# Side-chain changes in a minibinder for a BON domain-containing protein

The target is a BON domain-containing protein from Burkholderiaceae.

Target sequence: MIKIRWSGAIVFAAVALASLNSQAQGGESFSSGPATASSTKAVKAADRALQRSVRKALAKTKGLTITAVTVKARSGVVVLEGSVVDQSQGDLAAEVAAKVPGVNSVKNDLTVRPIQ

Starting binder: SEEAERERRREEIFRVIDAFLRAIDRRIRGKGLTDRKEMKRAARRIFRRFMRRYRGDEEMREVLEQLFENFVEELD

Predicted starting complex, target first:
Amino acid sequence: MIKIRWSGAIVFAAVALASLNSQAQGGESFSSGPATASSTKAVKAADRALQRSVRKALAKTKGLTITAVTVKARSGVVVLEGSVVDQSQGDLAAEVAAKVPGVNSVKNDLTVRPIQ
Amino acid sequence: SEEAERERRREEIFRVIDAFLRAIDRRIRGKGLTDRKEMKRAARRIFRRFMRRYRGDEEMREVLEQLFENFVEELD
């Protein structure tokens, strides 16, 4: 079992990295004005806490493999990056992330890389 | 162009993710590790090596931190 999951990294290596066509057409703008400059440390801490919460929710989701998935969180906007083995994994990851408290929107930038 | 540069960066990140996971796999297989604590130590050694290589690249270091945490959580 562990070899098979870790051999997924070998499968990833056999597949040329596809360029990400991730010009995400999100509904949310990040150019909203700054909230407060004096609380930059608190904002970063909140962003890291949200990122961790999303990651933990993804990790607890049965049927979802997040070995090559990374999460970015900024002011309630979550971006999922990396790769999943099929589209249903990507859809599930985005659905789970959207349900995490504090997430206002999810941008799904995951790439599908089938194991073959 | 700026779009080509963004694409190159994204490709670099994918290459690093792949290299990191492969390095962990090679070390675990090369040493025949089957105990979870030993596997975590092997992964941490690889993690520290990559973190040194990407000193000054905060985005890549955050990616590596998440990949390492993903690995640890999958073992637990």
């Amino acid at each position: 079992m562990i070899k098979i999951r870790w051999s997924g990294a070998i499968v990833f290596a056999a597949v040329a990295l596809a360029s990400l066509n991730s010009q995400a057409q999100g509904g949310e703008s990040f150019s909203s004005g700054p909230a407060t400059a004096s609380s930059t440390k608190a904002v970063k801490a909140a962003d890291r806490a949200l990122q961790r919460s999303v990651r933990k929710a993804l990790a607890k989701t049965k049927g979802l493999t997040i070995t090559a998935v990374t999460v970015k969180a900024r002011s309630g906007v979550v971006v999922l990056e990396g790769s999943v083995v099929d589209q249903s994994q990507g859809d599930l990851a985005a659905e789970v992330a959207a349900k995490v408290p504090g997430v206002n929107s999810v941008k799904n930038d995951l790439t599908v890389r089938p194991i073959q | 162009s700026e779009e080509a540069e963004r694409e190159r960066r994204r490709e670099e990140i994918f290459r690093v993710i792949d290299a990191f996971l492969r390095a962990i796999d090679r070390r675990i297989r090369g040493k025949g590790l089957t105990d979870r604590k030993e596997m975590k130590r092997a992964a941490r050694r690889i993690f520290r090596r990559f973190m040194r290589r990407y000193r000054g690249d905060e985005e890549m270091r955050e990616v590596l931190e998440q990949l390492f945490e993903n690995f640890v959580e999958e073992l637990d």

All structures here are computed, as is every verdict on whether a change helps, harms or preserves binding; nothing is measured.

## Variant 1: I to R at position 17, R to P at 36, E to Q at 74

What follows from changing each of the binder's three helices?

Prediction: Affinity increases, and this variant becomes the parent sequence. In helix 1, I17 rests against target A68, whereas R17 reaches target G82. In helix 3, Q74 hydrogen-bonds to target T67, where E74 has no stable partner. Position 36 makes no lasting contact either way. The binder also shifts, losing its E65 salt bridge to target R48, so no single change can take the credit.

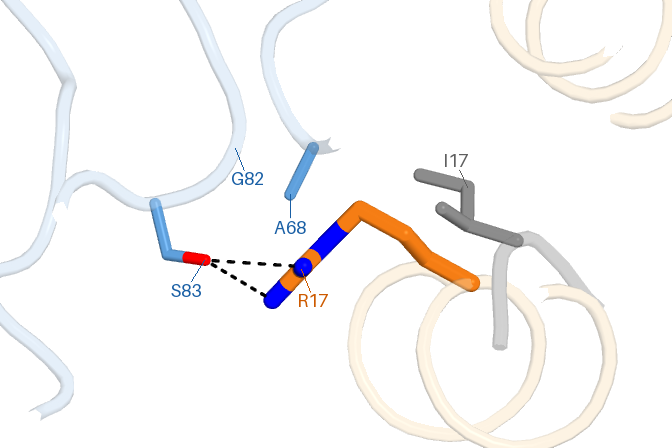
I to R at position 17 near target A68, G82 and S83, with the old side chain gray, the new one orange and target residues blue. Dashes in these pictures mark polar contacts in a single prediction; the description keeps to bonds found in a majority of the models.

## Variant 2: N to I at position 70, V to E at 72, L to N at 75

How does helix 3 respond to rearranging its polar and greasy residues?

Prediction: Affinity decreases sharply, and no reliable complex emerges. The parent's N70 hydrogen-bonds to target R55 and the backbone of target I66 and V69. Isoleucine's side chain cannot do this, a likely cause, since positions 72 and 75 have no steady contacts to lose.

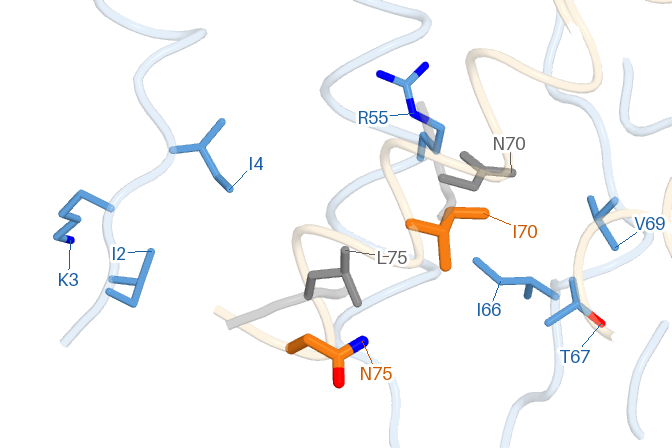
N to I at position 70 and L to N at 75, with target R55, I66, T67 and V69.

## Variant 3: L to Q at position 21, K to L at 40, E to D at 69

Does this mix of polarity and length changes matter?

Prediction: Affinity decreases. Binder L21 packs against target T67 and A68; Q21 instead hydrogen-bonds to the T67 backbone. The shorter D69 keeps the salt bridge to target R55 but stops packing against it, and position 40 stays out of contact. Lost packing may outweigh the new bond.

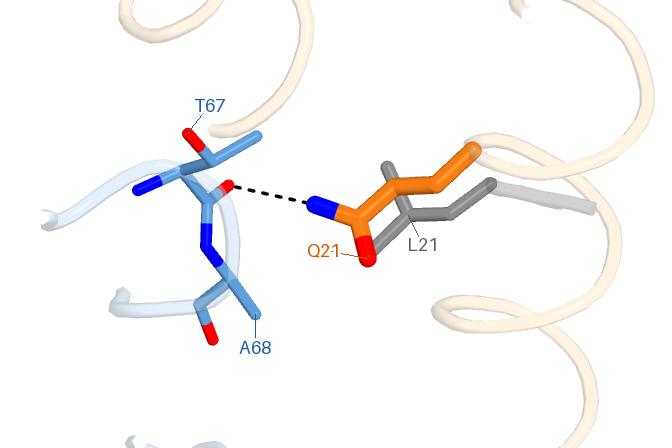
L to Q at position 21, beside target T67 and A68.

## Variant 4: F to L at position 14, L to M at 21, E to K at 59

What do two hydrophobic swaps and a charge reversal bring?

Prediction: A large decrease in affinity, with the binder's placement uncertain. In the parent, F14 lies against target R113, L21 against target T67 and A68, and E59 pairs with target K72. Lysine at 59 would turn that attraction into repulsion, though either swap could contribute.

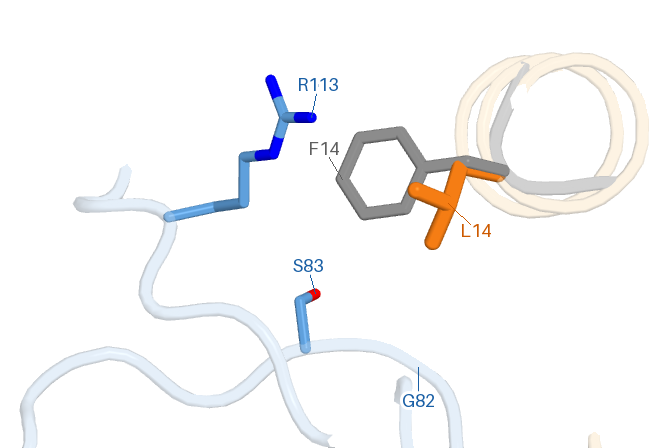
F to L at position 14, overlaid on the parent's pose near target G82, S83 and R113.

## Variant 5: E to D at position 59, L to Q at 67, E to D at 73

What if helix 3 gets shorter acids and an extra amide?

Prediction: Affinity falls steeply. Binder D59 loses the salt bridge to target K72, and D73 holds target R55 but lets go of K56. Q67 trades leucine's packing on target A68 and T70 for a hydrogen bond to the target V69 backbone. The acids probably lack reach, and the new bond apparently cannot compensate.

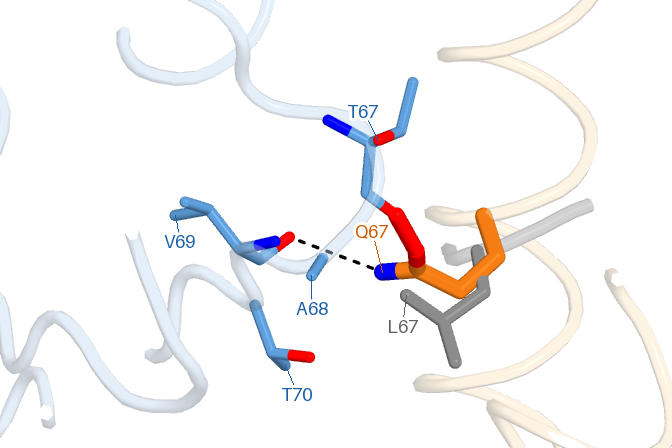
L to Q at position 67, with target T67, A68, V69 and T70.

## Variant 6: N to H at position 70, Q to M at 74

How do histidine and methionine fare in place of two amides?

Prediction: Affinity decreases greatly, leaving no dependable bound structure. Histidine can hydrogen-bond, but its ring may not fit where binder N70 meets the target backbone. Methionine also gives up the amide that links binder Q74 to target T67.

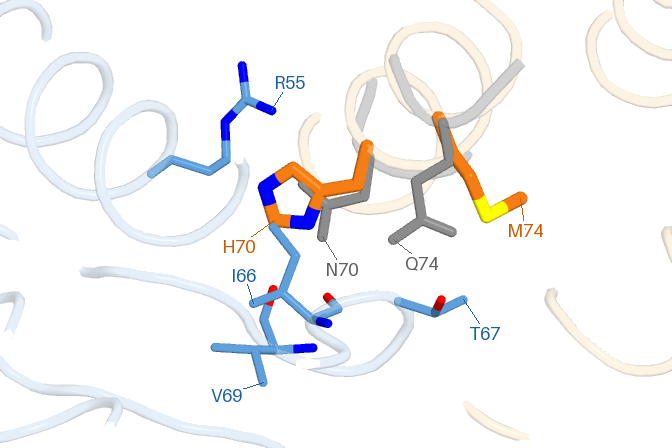
N to H at position 70 and Q to M at 74, overlaid on the parent's pose by target R55, I66, T67 and V69.

## Variant 7: Q to H at position 66, D to F at 76

What happens with rings in helix 3 and at the binder's tail?

Prediction: Affinity drops far below the parent's, and the docking is unresolved. Binder Q66 nestles among target Q51, R55, T70 and V71, hydrogen-bonding to the V71 backbone. A stiffer histidine may be unable to copy this. D76 has no regular partner, making position 66 the likelier cause.

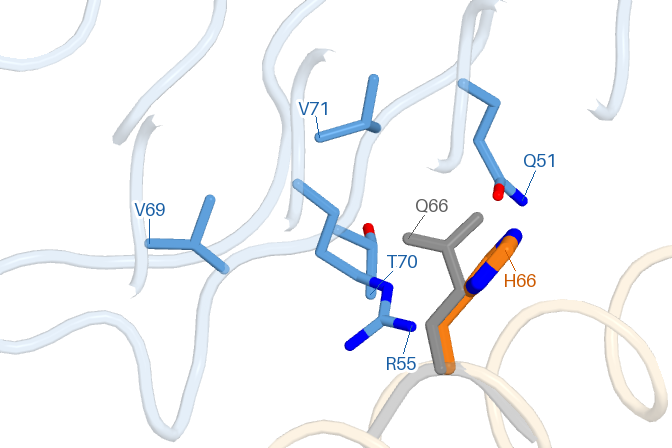
Q to H at position 66, overlaid on the parent's pose among target Q51, R55, V69, T70 and V71.

## Variant 8: E to H at position 69, L to M at 75, D to E at 76

Where do these changes near the binder's end lead?

Prediction: To decreased affinity. Binder H69 still leans on target R55, but glutamate's salt bridge is gone, which plausibly explains the decline. Positions 75 and 76 remain unengaged. The binder moves and its E62 gains a hydrogen bond to target Q51, evidently not enough.

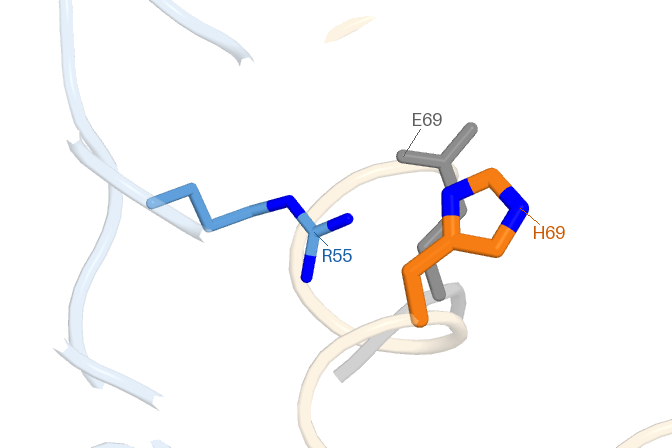
E to H at position 69, next to target R55.

## Variant 9: R to N at position 17, E to D at 62, L to W at 67

What comes of shortening two side chains and enlarging another?

Prediction: Affinity decreases. Binder N17 leaves target G82 for A68 and the T67 backbone, and D62 loses a faint touch on target Q51. W67 keeps leucine's contact with target A68 but not T70. Its bulk may drive the accompanying shift, which separates binder Q66 from target V71.

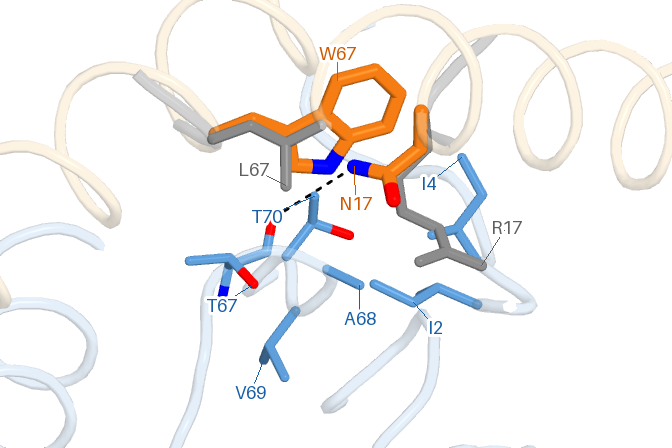
L to W at position 67 and R to N at 17, with the old binder overlaid on the new pose near target T67, A68, V69 and T70.

## Variant 10: N to K at position 70, V to F at 72

What is the effect of two larger residues in helix 3?

Prediction: Affinity decreases heavily, and the model finds no convincing arrangement. Lysine would replace the hydrogen-bonding amide of binder N70 with a positive charge beside target R55. V72 has no steady target contact, although phenylalanine could add crowding.

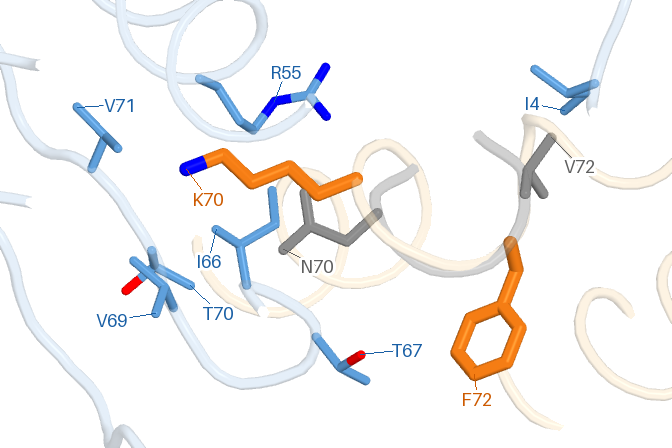
N to K at position 70 and V to F at 72, overlaid on the parent's pose by target R55, I66, T67 and V69.

## Variant 11: R to E at position 17, R to K at 22, V to L at 72

How does a charge reversal fare alongside two conservative changes?

Prediction: Affinity is greatly decreased, with no trustworthy binding position. Only R17 steadily touches the target in the parent, at G82. Glutamate there might be repelled by the neighboring target E81, but the contacts do not establish a cause.

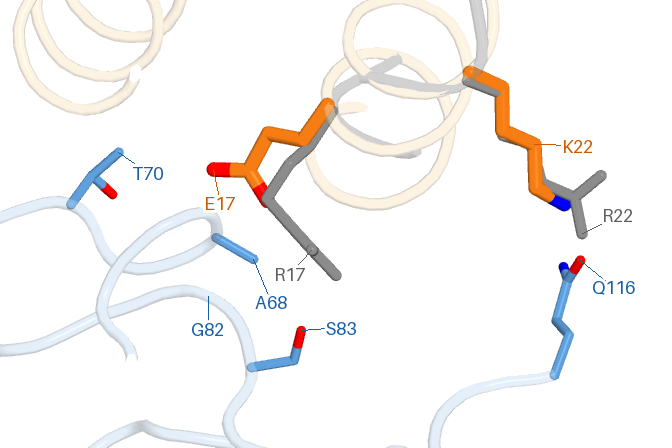
R to E at position 17 and R to K at 22, overlaid on the parent's pose near target A68, T70 and G82.

## Variant 12: L to W at position 67, E to Q at 73

What results from pairing tryptophan with a neutralized acid?

Prediction: Affinity decreases severely, and the complex is poorly defined. Tryptophan may be too large for the place binder L67 occupies against target A68 and T70. Q73 also cannot form glutamate's salt bridges to target R55 and K56.

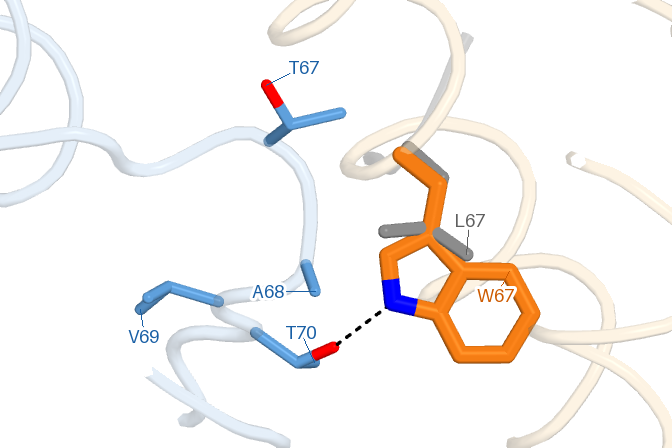
L to W at position 67, with target T67, A68, V69 and T70.

## Variant 13: R to K at position 10, F to A at 14

What do smaller side chains in helix 1 do?

Prediction: Affinity increases greatly, and both changes enter the parent sequence. Binder R10 only grazes target D109, whereas K10 forms a salt bridge with it, despite sitting near target K107. Binder A14 gives up phenylalanine's packing on target R113, which now pairs with binder D18. Removing the ring may make room for this pairing, though neither change is tested alone.

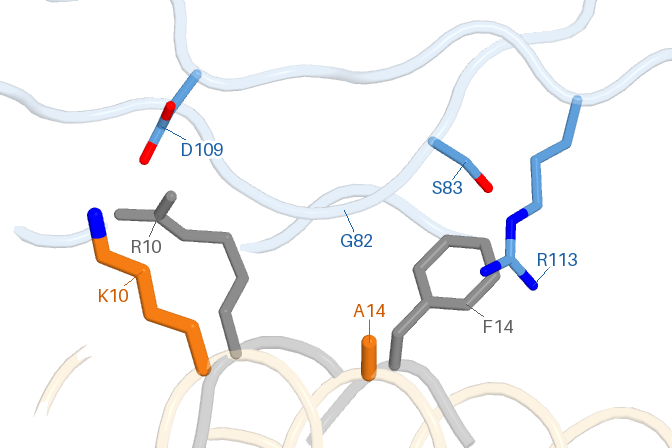
R to K at position 10 and F to A at 14, with target D109 and R113.

## Variant 14: N to Q at position 70, E to K at 73

How does a longer amide combine with a reversed charge?

Prediction: A steep decrease in affinity, without a credible docked structure. Glutamine's extra carbon could misalign the hydrogen bonds binder N70 makes with target R55, I66 and V69. Lysine at 73 would meanwhile repel target R55, glutamate's former partner.

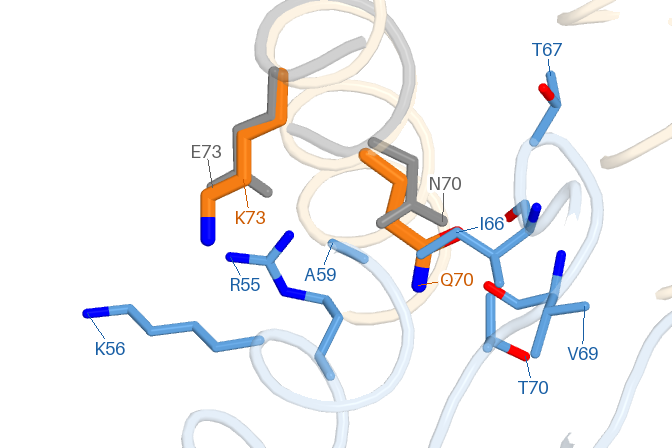
N to Q at position 70 and E to K at 73, overlaid on the parent's pose by target R55, K56, I66 and V69.

## Variant 15: L to A at position 67, E to L at 73

What if helix 3 loses one leucine and gains another?

Prediction: Affinity is essentially unchanged, and the parent stays. Binder A67 merely brushes target T67, abandoning A68 and T70. L73 exchanges the salt bridge to target R55 for packing on target A59. As the binder repositions, its Q74 bonds to the backbone of target A59 and L64. Gains and losses seem to balance.

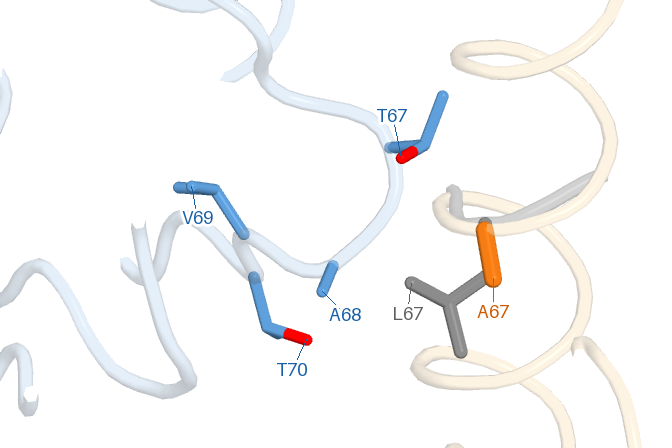
L to A at position 67, facing target T67, A68, V69 and T70.

## Variant 16: Q to E at position 74, L to V at 75

What follows from restoring glutamate and trimming its neighbor?

Prediction: Affinity increases, making this the parent sequence. Binder E74 loses glutamine's hydrogen bond to target T67 and only skims I66 and T67, while position 75 remains out of contact. These local contacts do not explain the gain. A shift may: binder F71 now packs on target W6, and binder Q66 gains a backbone hydrogen bond with target R55.

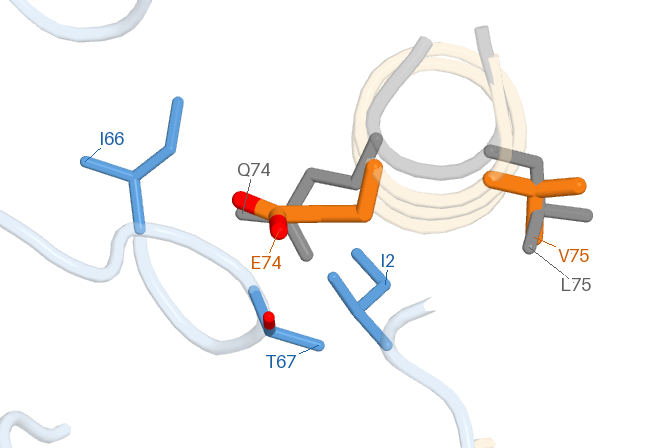
Q to E at position 74 and L to V at 75, with the old binder overlaid on the new pose near target I2, I66 and T67.

## Variant 17: L to S at position 67, E to L at 73, E to Q at 74

How does helix 3 fare with serine and two fewer acids?

Prediction: Affinity holds about level, so the parent is kept. Binder S67 replaces packing on target A68 and T70 with a hydrogen bond to the T67 backbone. L73 settles against target A59, where this parent's E73 has no steady partner. Q74, unlike the loosely touching glutamate, bonds to the backbone of target A59, L64 and I66. These gains may offset the lost packing.

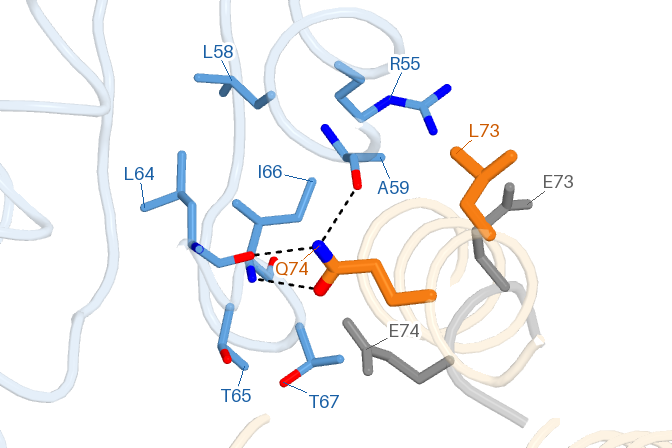
E to Q at position 74 and E to L at 73, near target A59, L64 and I66.

## Variant 18: L to S at position 67, E to Q at 74

What do the same changes do when E73 is retained?

Prediction: Affinity decreases, and neither change is kept. Binder Q74 again bonds to the backbone of target A59, L64 and I66, but S67 scarcely meets target T67, leaving leucine's packing unreplaced. Only position 73 differs from variant 17, so leucine there helps in this setting, probably by packing on target A59.

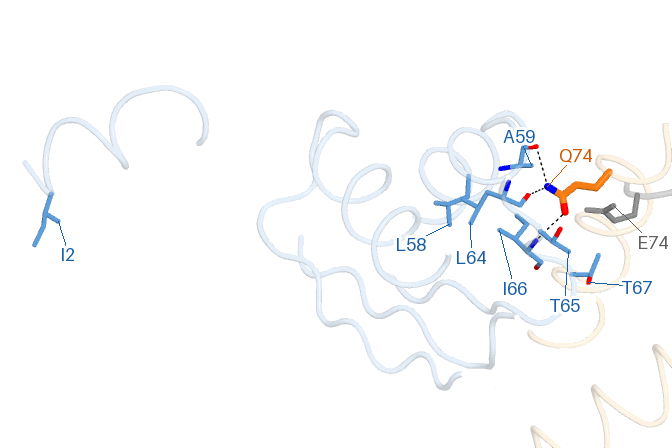
E to Q at position 74, with target A59, L64, I66 and T67.

## The resulting design and what the target favors

Variant 16 is the best design, with a confidently modelled interface and far higher predicted affinity than the start. It carries K10, A14, R17, P36 and V75, with position 74 back to glutamate.

Final binder: SEEAERERRKEEIARVRDAFLRAIDRRIRGKGLTDPKEMKRAARRIFRRFMRRYRGDEEMREVLEQLFENFVEEVD

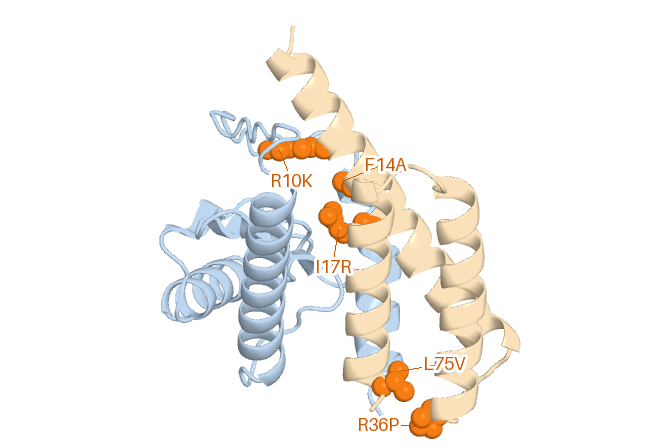
The final complex, with the target pale blue, the binder pale orange and side chains that differ from the start as orange spheres.

The predictions favor keeping the binder's amides Q66 and N70, which hydrogen-bond to the target backbone at V71 and at I66, T67 and V69, respectively. Every variant replacing either fares far worse, although each carries other changes too.

Around this center, they favor complementary charges: binder K10 for target D109, D18 for R113, and full-length glutamates at 59 and 69 for K72 and R55. Alanine at binder position 14 suits this arrangement, and R17 spans target A68, T70 and G82.

Moderate hydrophobic bulk is favored at binder L21 and L67, over target A68, while binder I28, M39 and F71 pack on target W6. Small residues at 67 break even only alongside leucine at 73.

The predictions argue against tryptophan at 67, an acid at 17, shortened acids at 59 and 69, and positive charges facing target R55 or K72.